The binder covers a patch of helices, strands and a short loop on a dinitrogenase iron-molybdenum cofactor biosynthesis domain-containing protein from Paenibacillus. This surface mixes nonpolar side chains with arginines and exposed backbone.

Target sequence, possibly a single domain of the protein: MSWRIAVGSADGYAINEHFGRCGRFLIYEIEQDGTYSQIENRSCEWRRGQDGHDVNHLQTAATVLADCAFVLVGQIGPGARAVLYDNGIQAMAVQSPIELALARLALFLISGRESILH

Starting sequence of the 88-residue minibinder: MEELIEFVEKLSQKERREFKRALGKLDEKELEVSDEEFKELVKKAASSVSSRAATLAKLVAEYYKEAGPRALKFALFLADLYASSEEQ

This is the structural model for those sequences.
């Protein structure tokens, strides 16, 4: 079993994008042995003038990220967080180097097998 | 679980460090205790921290019924993650 993590990053090094303005997510996969790698970049298009507050656009984003267990972004509003949660996706608003955040998340994920997230 | 994430996001760095300091030792002991024994351990540990960090400890105790020891591990992971985001 592995976990997919969507990361909102403008520079590929730090988690720093706002969820509603992030047009492309870096997708990482964390393996059961705690190793991880970036497996793709995934596009998410937002209509001009909307910051992810429209439920239809939020549901589209949740569909695009439906295989991800976590979304790590620099900022995310409560409406977007709720839509992601309803689709089985945990959102974290954190500003951190990507490598540091993923290493810590991987250590947590491999420490047990219970689905605390659902 | 979303409650834990959102609550830790709102804590100050001092409160996150207080929570880690007071309750991190419980995680290291790999406790096999009843829910009631765990609640008492958490209550005792939480008596030395601020009210919001103590509230986080109470939330962890409630989730312990569903997730066991991983409830504490998740809360500690969150506190550690958000502490590192303030390094810069």
């Amino acid at each position: 079993m592995s976990w997919r993590i969507a990361v909102g990053s403008a520079d590929g090094y730090a988690i720093n994008e706002h969820f509603g303005r992030c047009g492309r997510f870096l997708i990482y996969e964390i393996e059961q042995d705690g190793t991880y790698s970036q497996i793709e970049n995934r596009s998410c298009e937002w209509r001009r003038g909307q910051d992810g507050h429209d439920v239809n656009h939020l549901q589209t984003a949740a569909t695009v990220l439906a295989d991800c267990a976590f979304v790590l972004v620099g900022q995310i509003g409560p409406g977007a967080r709720a839509v992601l949660y309803d689709n089985g996706i945990q959102a974290m608003a954190v500003q951190s180097p990507i490598e540091l955040a993923l290493a810590r998340l991987a250590l947590f994920l491999i420490s047990g097998r219970e689905s605390i997230l659902h | 679980m979303e409650e834990l994430i959102e609550f830790v996001e709102k804590l100050s760095q001092k409160e996150r460090r207080e929570f880690k300091r007071a309750l991190g030792k419980l995680d290291e002991k790999e406790l096999e205790v009843s829910d009631e024994e765990f609640k008492e351990l958490v209550k005792k540990a939480a008596s030395s921290v601020s009210s919001r960090a103590a509230t986080l400890a109470k939330l962890v105790a409630e989730y312990y019924k569903e997730a066991g020891p991983r409830a504490l591990k998740f809360a500690l992971f969150l506190a550690d993650l958000y502490a590192s985001s303030e390094e810069q």

Each variant is compared with the parent sequence, the best design up to that point. All structures and effects come from computed assessments of the interface, not from experiments.

## Variant 1: position 72

What happens on changing leucine 72 to isoleucine in the binder's fifth helix?

Prediction: The replacement is beneficial and is carried forward. The starting design cannot be placed reliably on the target, whereas this variant can. Ile72 makes no lasting contact with the target, so any help is probably indirect, perhaps through the binder's own packing.

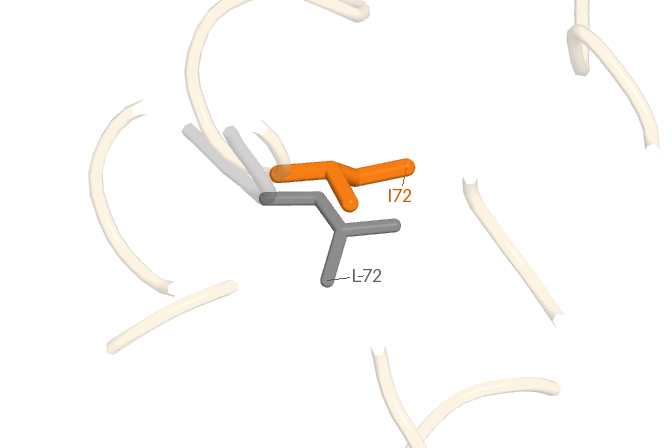
Leucine 72 to isoleucine, with the old side chain gray and the new one orange; target residues, blue in these close-ups, are too distant to appear here. Each close-up shows one of several predicted models, with close polar atoms joined by dashes; some don't hold up in repeat predictions, and the text doesn't count them.

## Variant 2: positions 2 and 84

How does the binder respond to glutamate 2 to asparagine in its first helix, together with serine 84 to glutamate in its fifth?

Prediction: The pair scores above the parent sequence, and both replacements stay. Glu2 rests against the target's Tyr85, while Asn2 also reaches its Arg81. Position 84 trades a hydrogen bond to target Arg104 for contact with target Leu100. Neither replacement can be credited alone.

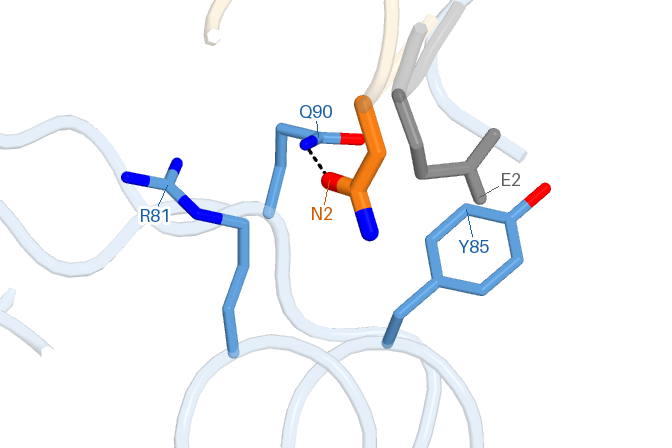
Glutamate 2 to asparagine, with target Arg81, Tyr85 and Gln90.

## Variant 3: position 74

What follows from changing phenylalanine 74 to methionine in the fifth helix?

Prediction: This is strongly deleterious, and Phe74 stays. Its ring lies against the target's Phe108, and with methionine the complex has no dependable arrangement. Both side chains are nonpolar, so the ring's flat, rigid shape probably matters.

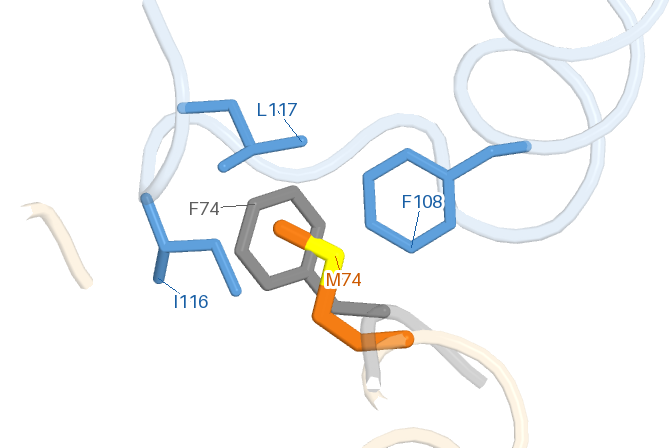
Phenylalanine 74 to methionine, with target Phe108, Ile116 and Leu117.

## Variant 4: position 9

What is the effect of glutamate 9 to aspartate in the first helix?

Prediction: The variant scores far below the parent sequence and is dropped. Glu9 forms a salt bridge with target Arg81, lies against target Ala93 and hydrogen-bonds to that alanine's backbone. With Asp9, the binder's placement becomes uncertain. Aspartate keeps the charge but is one carbon shorter, which suggests that reach matters.

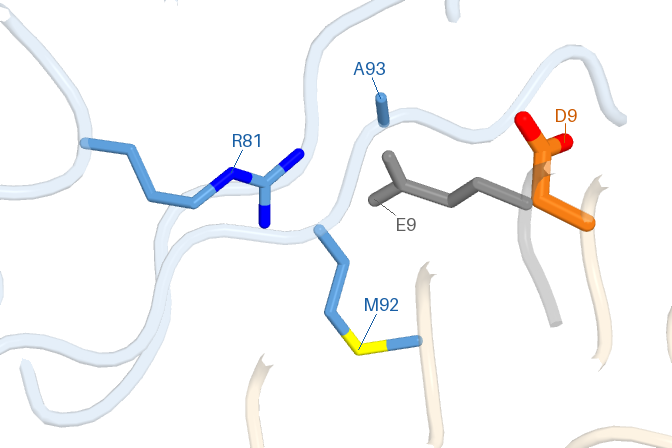
Glutamate 9 to aspartate, with target Arg81, Met92 and Ala93.

## Variant 5: position 6

How does glutamate 6 to glutamine, one helical turn earlier, fare?

Prediction: It is expected to enhance affinity and joins the parent sequence. Gln6 keeps the contact that Glu6 has with target Arg81 but gives up their salt bridge. The contacts do not explain the gain, although the arginine, already paired with the binder's Glu9, may have little use for another acid.

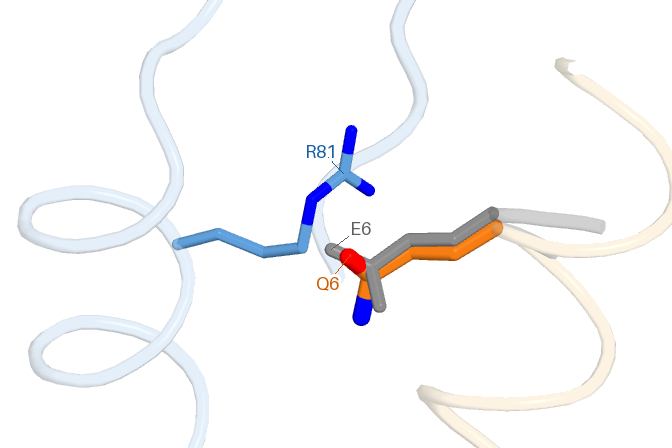
Glutamate 6 to glutamine, with target Arg81.

## Variant 6: position 79

What does alanine 79 to leucine do in the fifth helix?

Prediction: The variant scores above its parent, so Leu79 is retained. Neither residue engages the target consistently. The larger side chain might fill space within the binder, but the interface offers no explanation.

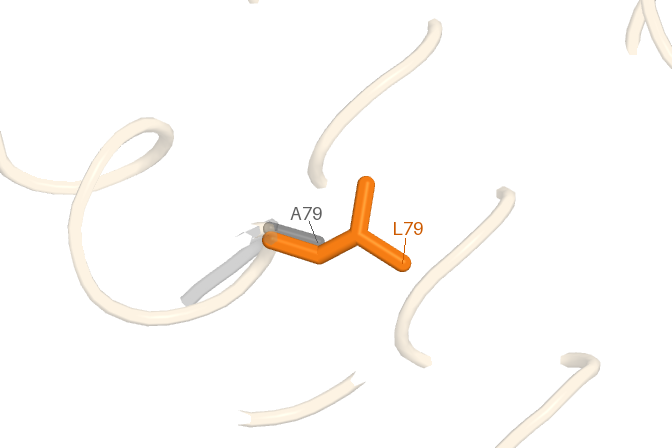
Alanine 79 to leucine, with no target residue near enough to draw.

## Variant 7: position 40

What comes of changing glutamate 40 to lysine in the third helix?

Prediction: The effect is neutral, and the parent sequence stands. Neither side chain maintains contact with the target, which probably explains why a reversal of charge is tolerated.

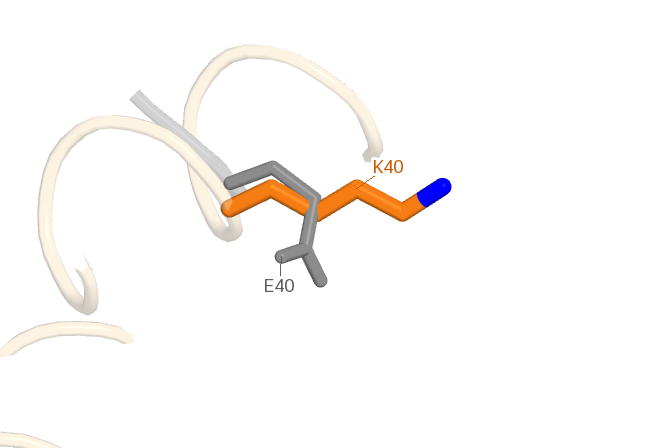
Glutamate 40 to lysine, with no target residue in range.

## Variant 8: position 81

How does the design take leucine 81 to asparagine in its fifth helix?

Prediction: The replacement is expected to reduce affinity sharply and is set aside. The binder's Leu81 nestles against target Val94 and Ala101, while the asparagine variant finds no reliable position. A polar amide is probably a poor match for these nonpolar neighbors, which offer no side-chain hydrogen bonds.

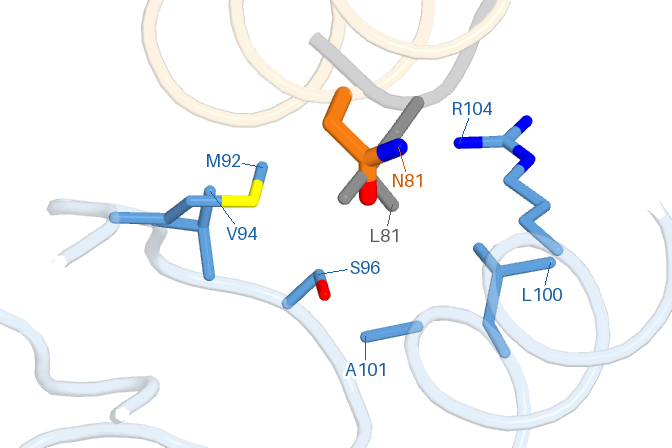
Leucine 81 to asparagine, with target residues including Val94, Ala101 and Arg104.

## Variant 9: position 9

What results from glutamate 9 to alanine?

Prediction: The change is highly deleterious, so Glu9 remains. Ala9 loses both the salt bridge to target Arg81 and the interactions with target Ala93, as a methyl group can supply neither charge nor hydrogen bonds. The binder's Glu84 picks up contact with target Leu100, evidently without making up the loss.

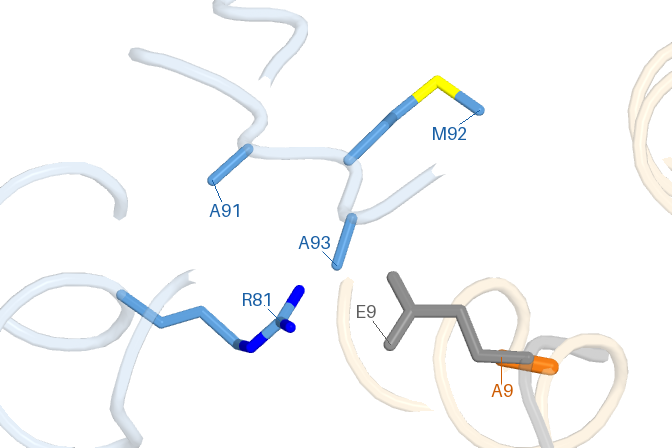
Glutamate 9 to alanine, with target Arg81, Ala91, Met92 and Ala93.

## Variant 10: position 23

What happens with leucine 23 to isoleucine in the second helix?

Prediction: This replacement is beneficial and enters the parent sequence. Position 23 has no persistent target contact before or after. A subtle adjustment of the binder's fold is possible, but the contacts leave the cause open.

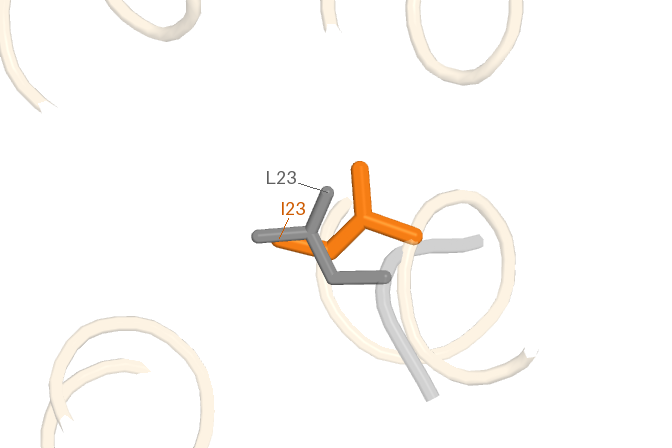
Leucine 23 to isoleucine, with no target residue close enough to show.

## Variant 11: position 67

How does alanine 67 to leucine in the fourth helix compare?

Prediction: It scores about level with the parent sequence and is not adopted. Leu67 grazes target Phe108, which Ala67 does not steadily reach. Meanwhile, the binder's Met1 loses contact with target Gln90, and its Asn2 with target Arg81. These changes may offset one another.

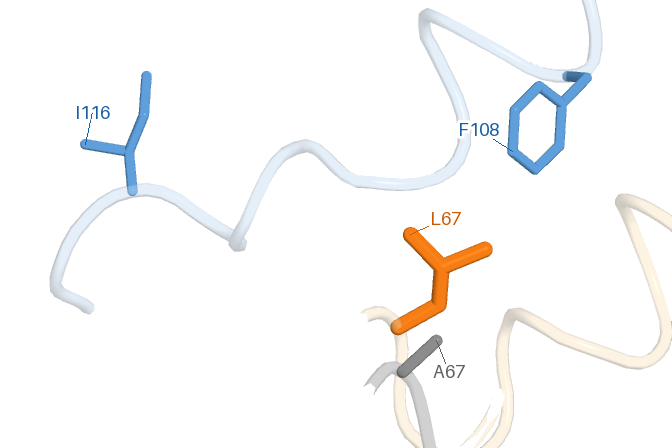
Alanine 67 to leucine, with target Phe108 and Ile116.

## Variant 12: position 9

What does glutamate 9 to alanine do now that the parent carries Ile23?

Prediction: It again scores far below the parent and is discarded. Ala9 only brushes target Ala93, with no bond to its backbone or to target Arg81. The need for glutamate's polar interactions appears to hold in this background too.

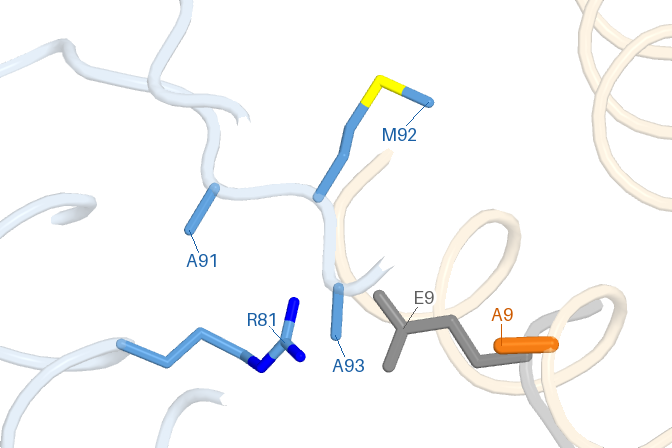
Glutamate 9 to alanine, shown beside target Arg81 and Ala93.

## Variant 13: positions 85 and 88

What is the result of serine 85 to asparagine plus glutamine 88 to histidine in the binder's tail?

Prediction: Together they are strongly deleterious, and neither is kept. Ser85 lightly touches target Val94, Gln95 and Ser96, whereas Asn85 settles against Ser96 alone. Gln88 skims target Gln95, and His88 loses that touch. Such light contacts hardly explain so large a drop, and the blame cannot be divided.

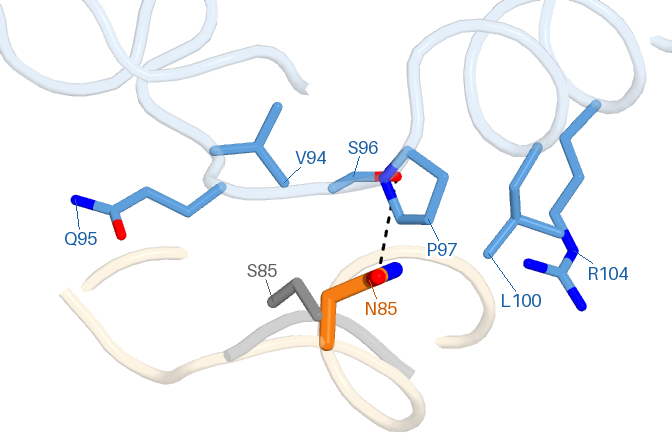
Serine 85 to asparagine, with target residues including Val94, Gln95 and Ser96.

## Variant 14: position 5

How does isoleucine 5 to phenylalanine in the first helix turn out?

Prediction: A large reduction in affinity is expected, so Ile5 stays. Isoleucine sits against target Met92, a good nonpolar pairing, but the Phe5 variant has no well-defined placement. The ring may be too bulky or the wrong shape for this space.

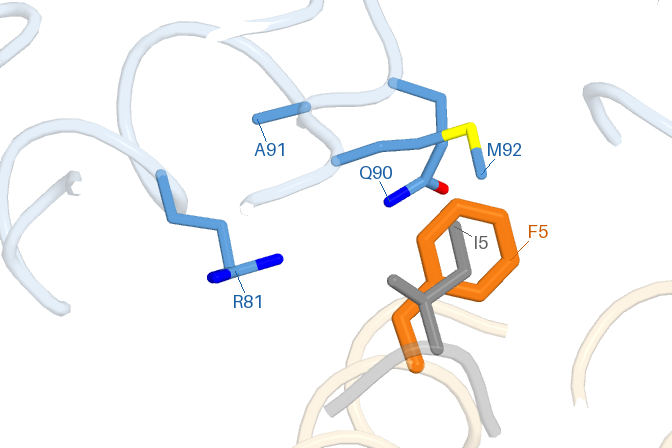
Isoleucine 5 to phenylalanine, with target Arg81, Gln90, Ala91 and Met92.

## Variant 15: position 9

What about glutamate 9 to leucine?

Prediction: The variant falls far below the parent sequence and is not retained. Its position on the target is uncertain. Leucine offers bulk but cannot pair with target Arg81 or bond to the backbone of target Ala93. Alongside aspartate and alanine, it suggests that this site needs both length and a polar, charged tip.

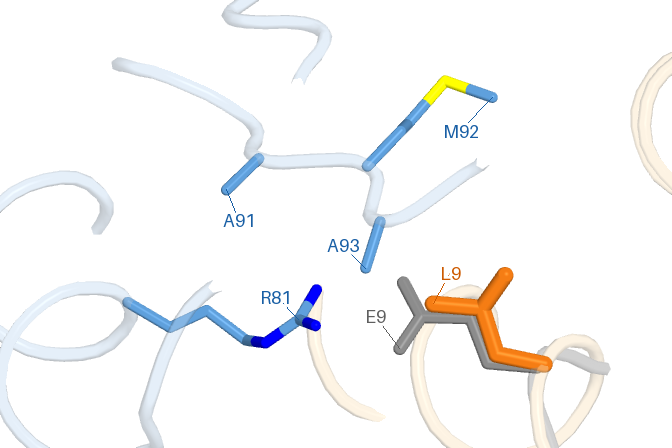
Glutamate 9 to leucine, overlaid on the earlier design's pose, with target Arg81 and Ala93.

## Variant 16: position 81

What is the effect of leucine 81 to valine?

Prediction: The replacement is neutral, and Leu81 stays. In the current parent, leucine contacts target Val94, Ala101 and Arg104; valine keeps the latter pair and exchanges Val94 for Leu100. The binder's Glu84 also shifts, leaving the salt bridge it now has with target Arg104 for contact with Leu100. Unlike asparagine, valine preserves a nonpolar surface, which probably accounts for the tolerance.

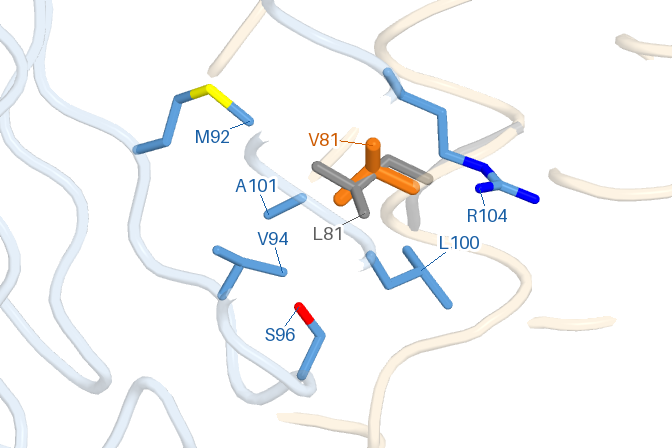
Leucine 81 to valine, with target residues including Val94, Leu100, Ala101 and Arg104.

## Variant 17: positions 73 and 74

How do lysine 73 to proline and phenylalanine 74 to histidine fare together in the fifth helix?

Prediction: The combination is severely deleterious and is dropped. In the parent, both residues lean on target Phe108, and Phe74 also meets target Phe70. The variant cannot be positioned with any certainty. Proline may disrupt the helix, and histidine is more polar than phenylalanine, but their effects cannot be separated.

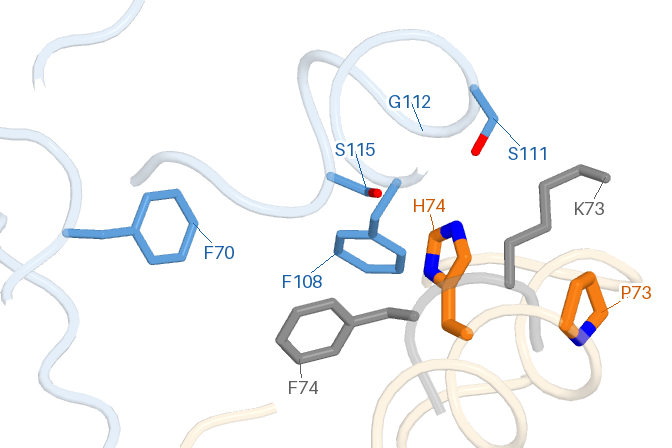
Lysine 73 to proline and phenylalanine 74 to histidine, with target residues including Phe70 and Phe108.

## Variant 18: position 81

What follows from leucine 81 to tyrosine?

Prediction: Affinity is expected to fall steeply, and the parent sequence is unchanged. Leucine's fit against target Val94, Ala101 and Arg104 gives way to an unresolved binding arrangement. With valine tolerated and asparagine not, tyrosine's result suggests a site that favors compact aliphatic groups over large or polar ones.

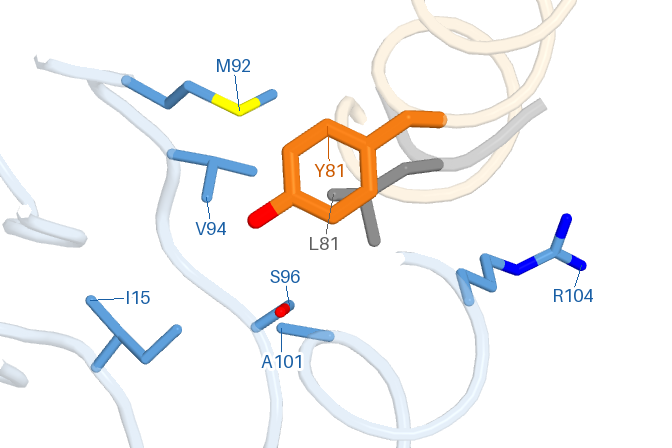
Leucine 81 to tyrosine, with target residues including Met92, Val94, Ala101 and Arg104.

## Variant 19: position 9

How does glutamate 9 to aspartate fare in the current parent?

Prediction: It once more scores far below the parent and is left out. Asp9 makes only glancing contact with target Ala93 and forms neither the backbone hydrogen bond nor the salt bridge to target Arg81, consistent with insufficient reach. The binder's Ser85 gains firmer contact with target Val94, but its Asn2 loses target Arg81 and its Phe74 loses target Phe70.

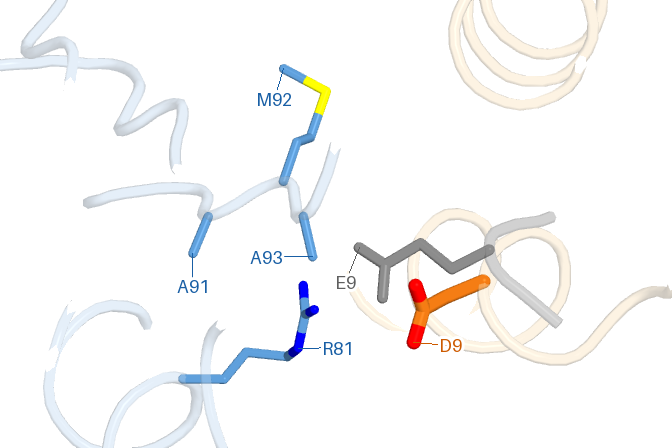
Glutamate 9 to aspartate, shown beside target Arg81 and Ala93.

## What the target favors

The best design is variant 10, which carries Asn2, Gln6, Ile23, Ile72, Leu79 and Glu84. It scores far above the starting design, and its interface is predicted with confidence.

Final sequence: MNELIQFVEKLSQKERREFKRAIGKLDEKELEVSDEEFKELVKKAASSVSSRAATLAKLVAEYYKEAGPRAIKFALFLLDLYAESEEQ

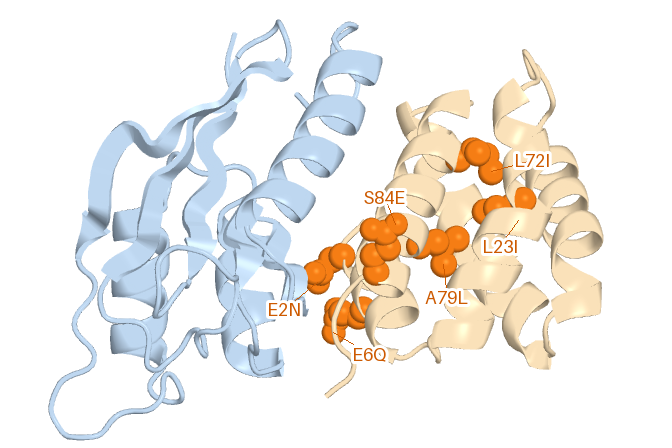
The whole final complex, with the target pale blue, the binder pale orange and side chains that differ from the start as orange spheres.

The predictions favor a binder whose first and fifth helices carry the interface. On the first, glutamate at position 9 links target Arg81 to the backbone of target Ala93. Isoleucine at position 5 suits target Met92, and glutamine is preferred to glutamate at position 6.

On the fifth helix, the predictions favor phenylalanine at position 74, against target Phe70 and Phe108, and leucine or valine at position 81, near target Ala101. Other binder residues contribute in the model but are never replaced here. Phe77, Leu78 and Tyr82 gather around target Met92, with Tyr82 also bonding to the target's Ala93 backbone. Arg70 hydrogen-bonds to target Ser111 and the Phe108 backbone, and Asp80 joins Glu84 in pairing with target Arg104. Away from the interface, Ile23, Ile72 and Leu79 are favored for reasons the contacts do not reveal.

The predictions argue against shorter or nonpolar side chains at binder position 9, phenylalanine at 5, methionine at 74, and asparagine or tyrosine at 81. They also disfavor Pro73 with His74 and Asn85 with His88, each judged only as a pair.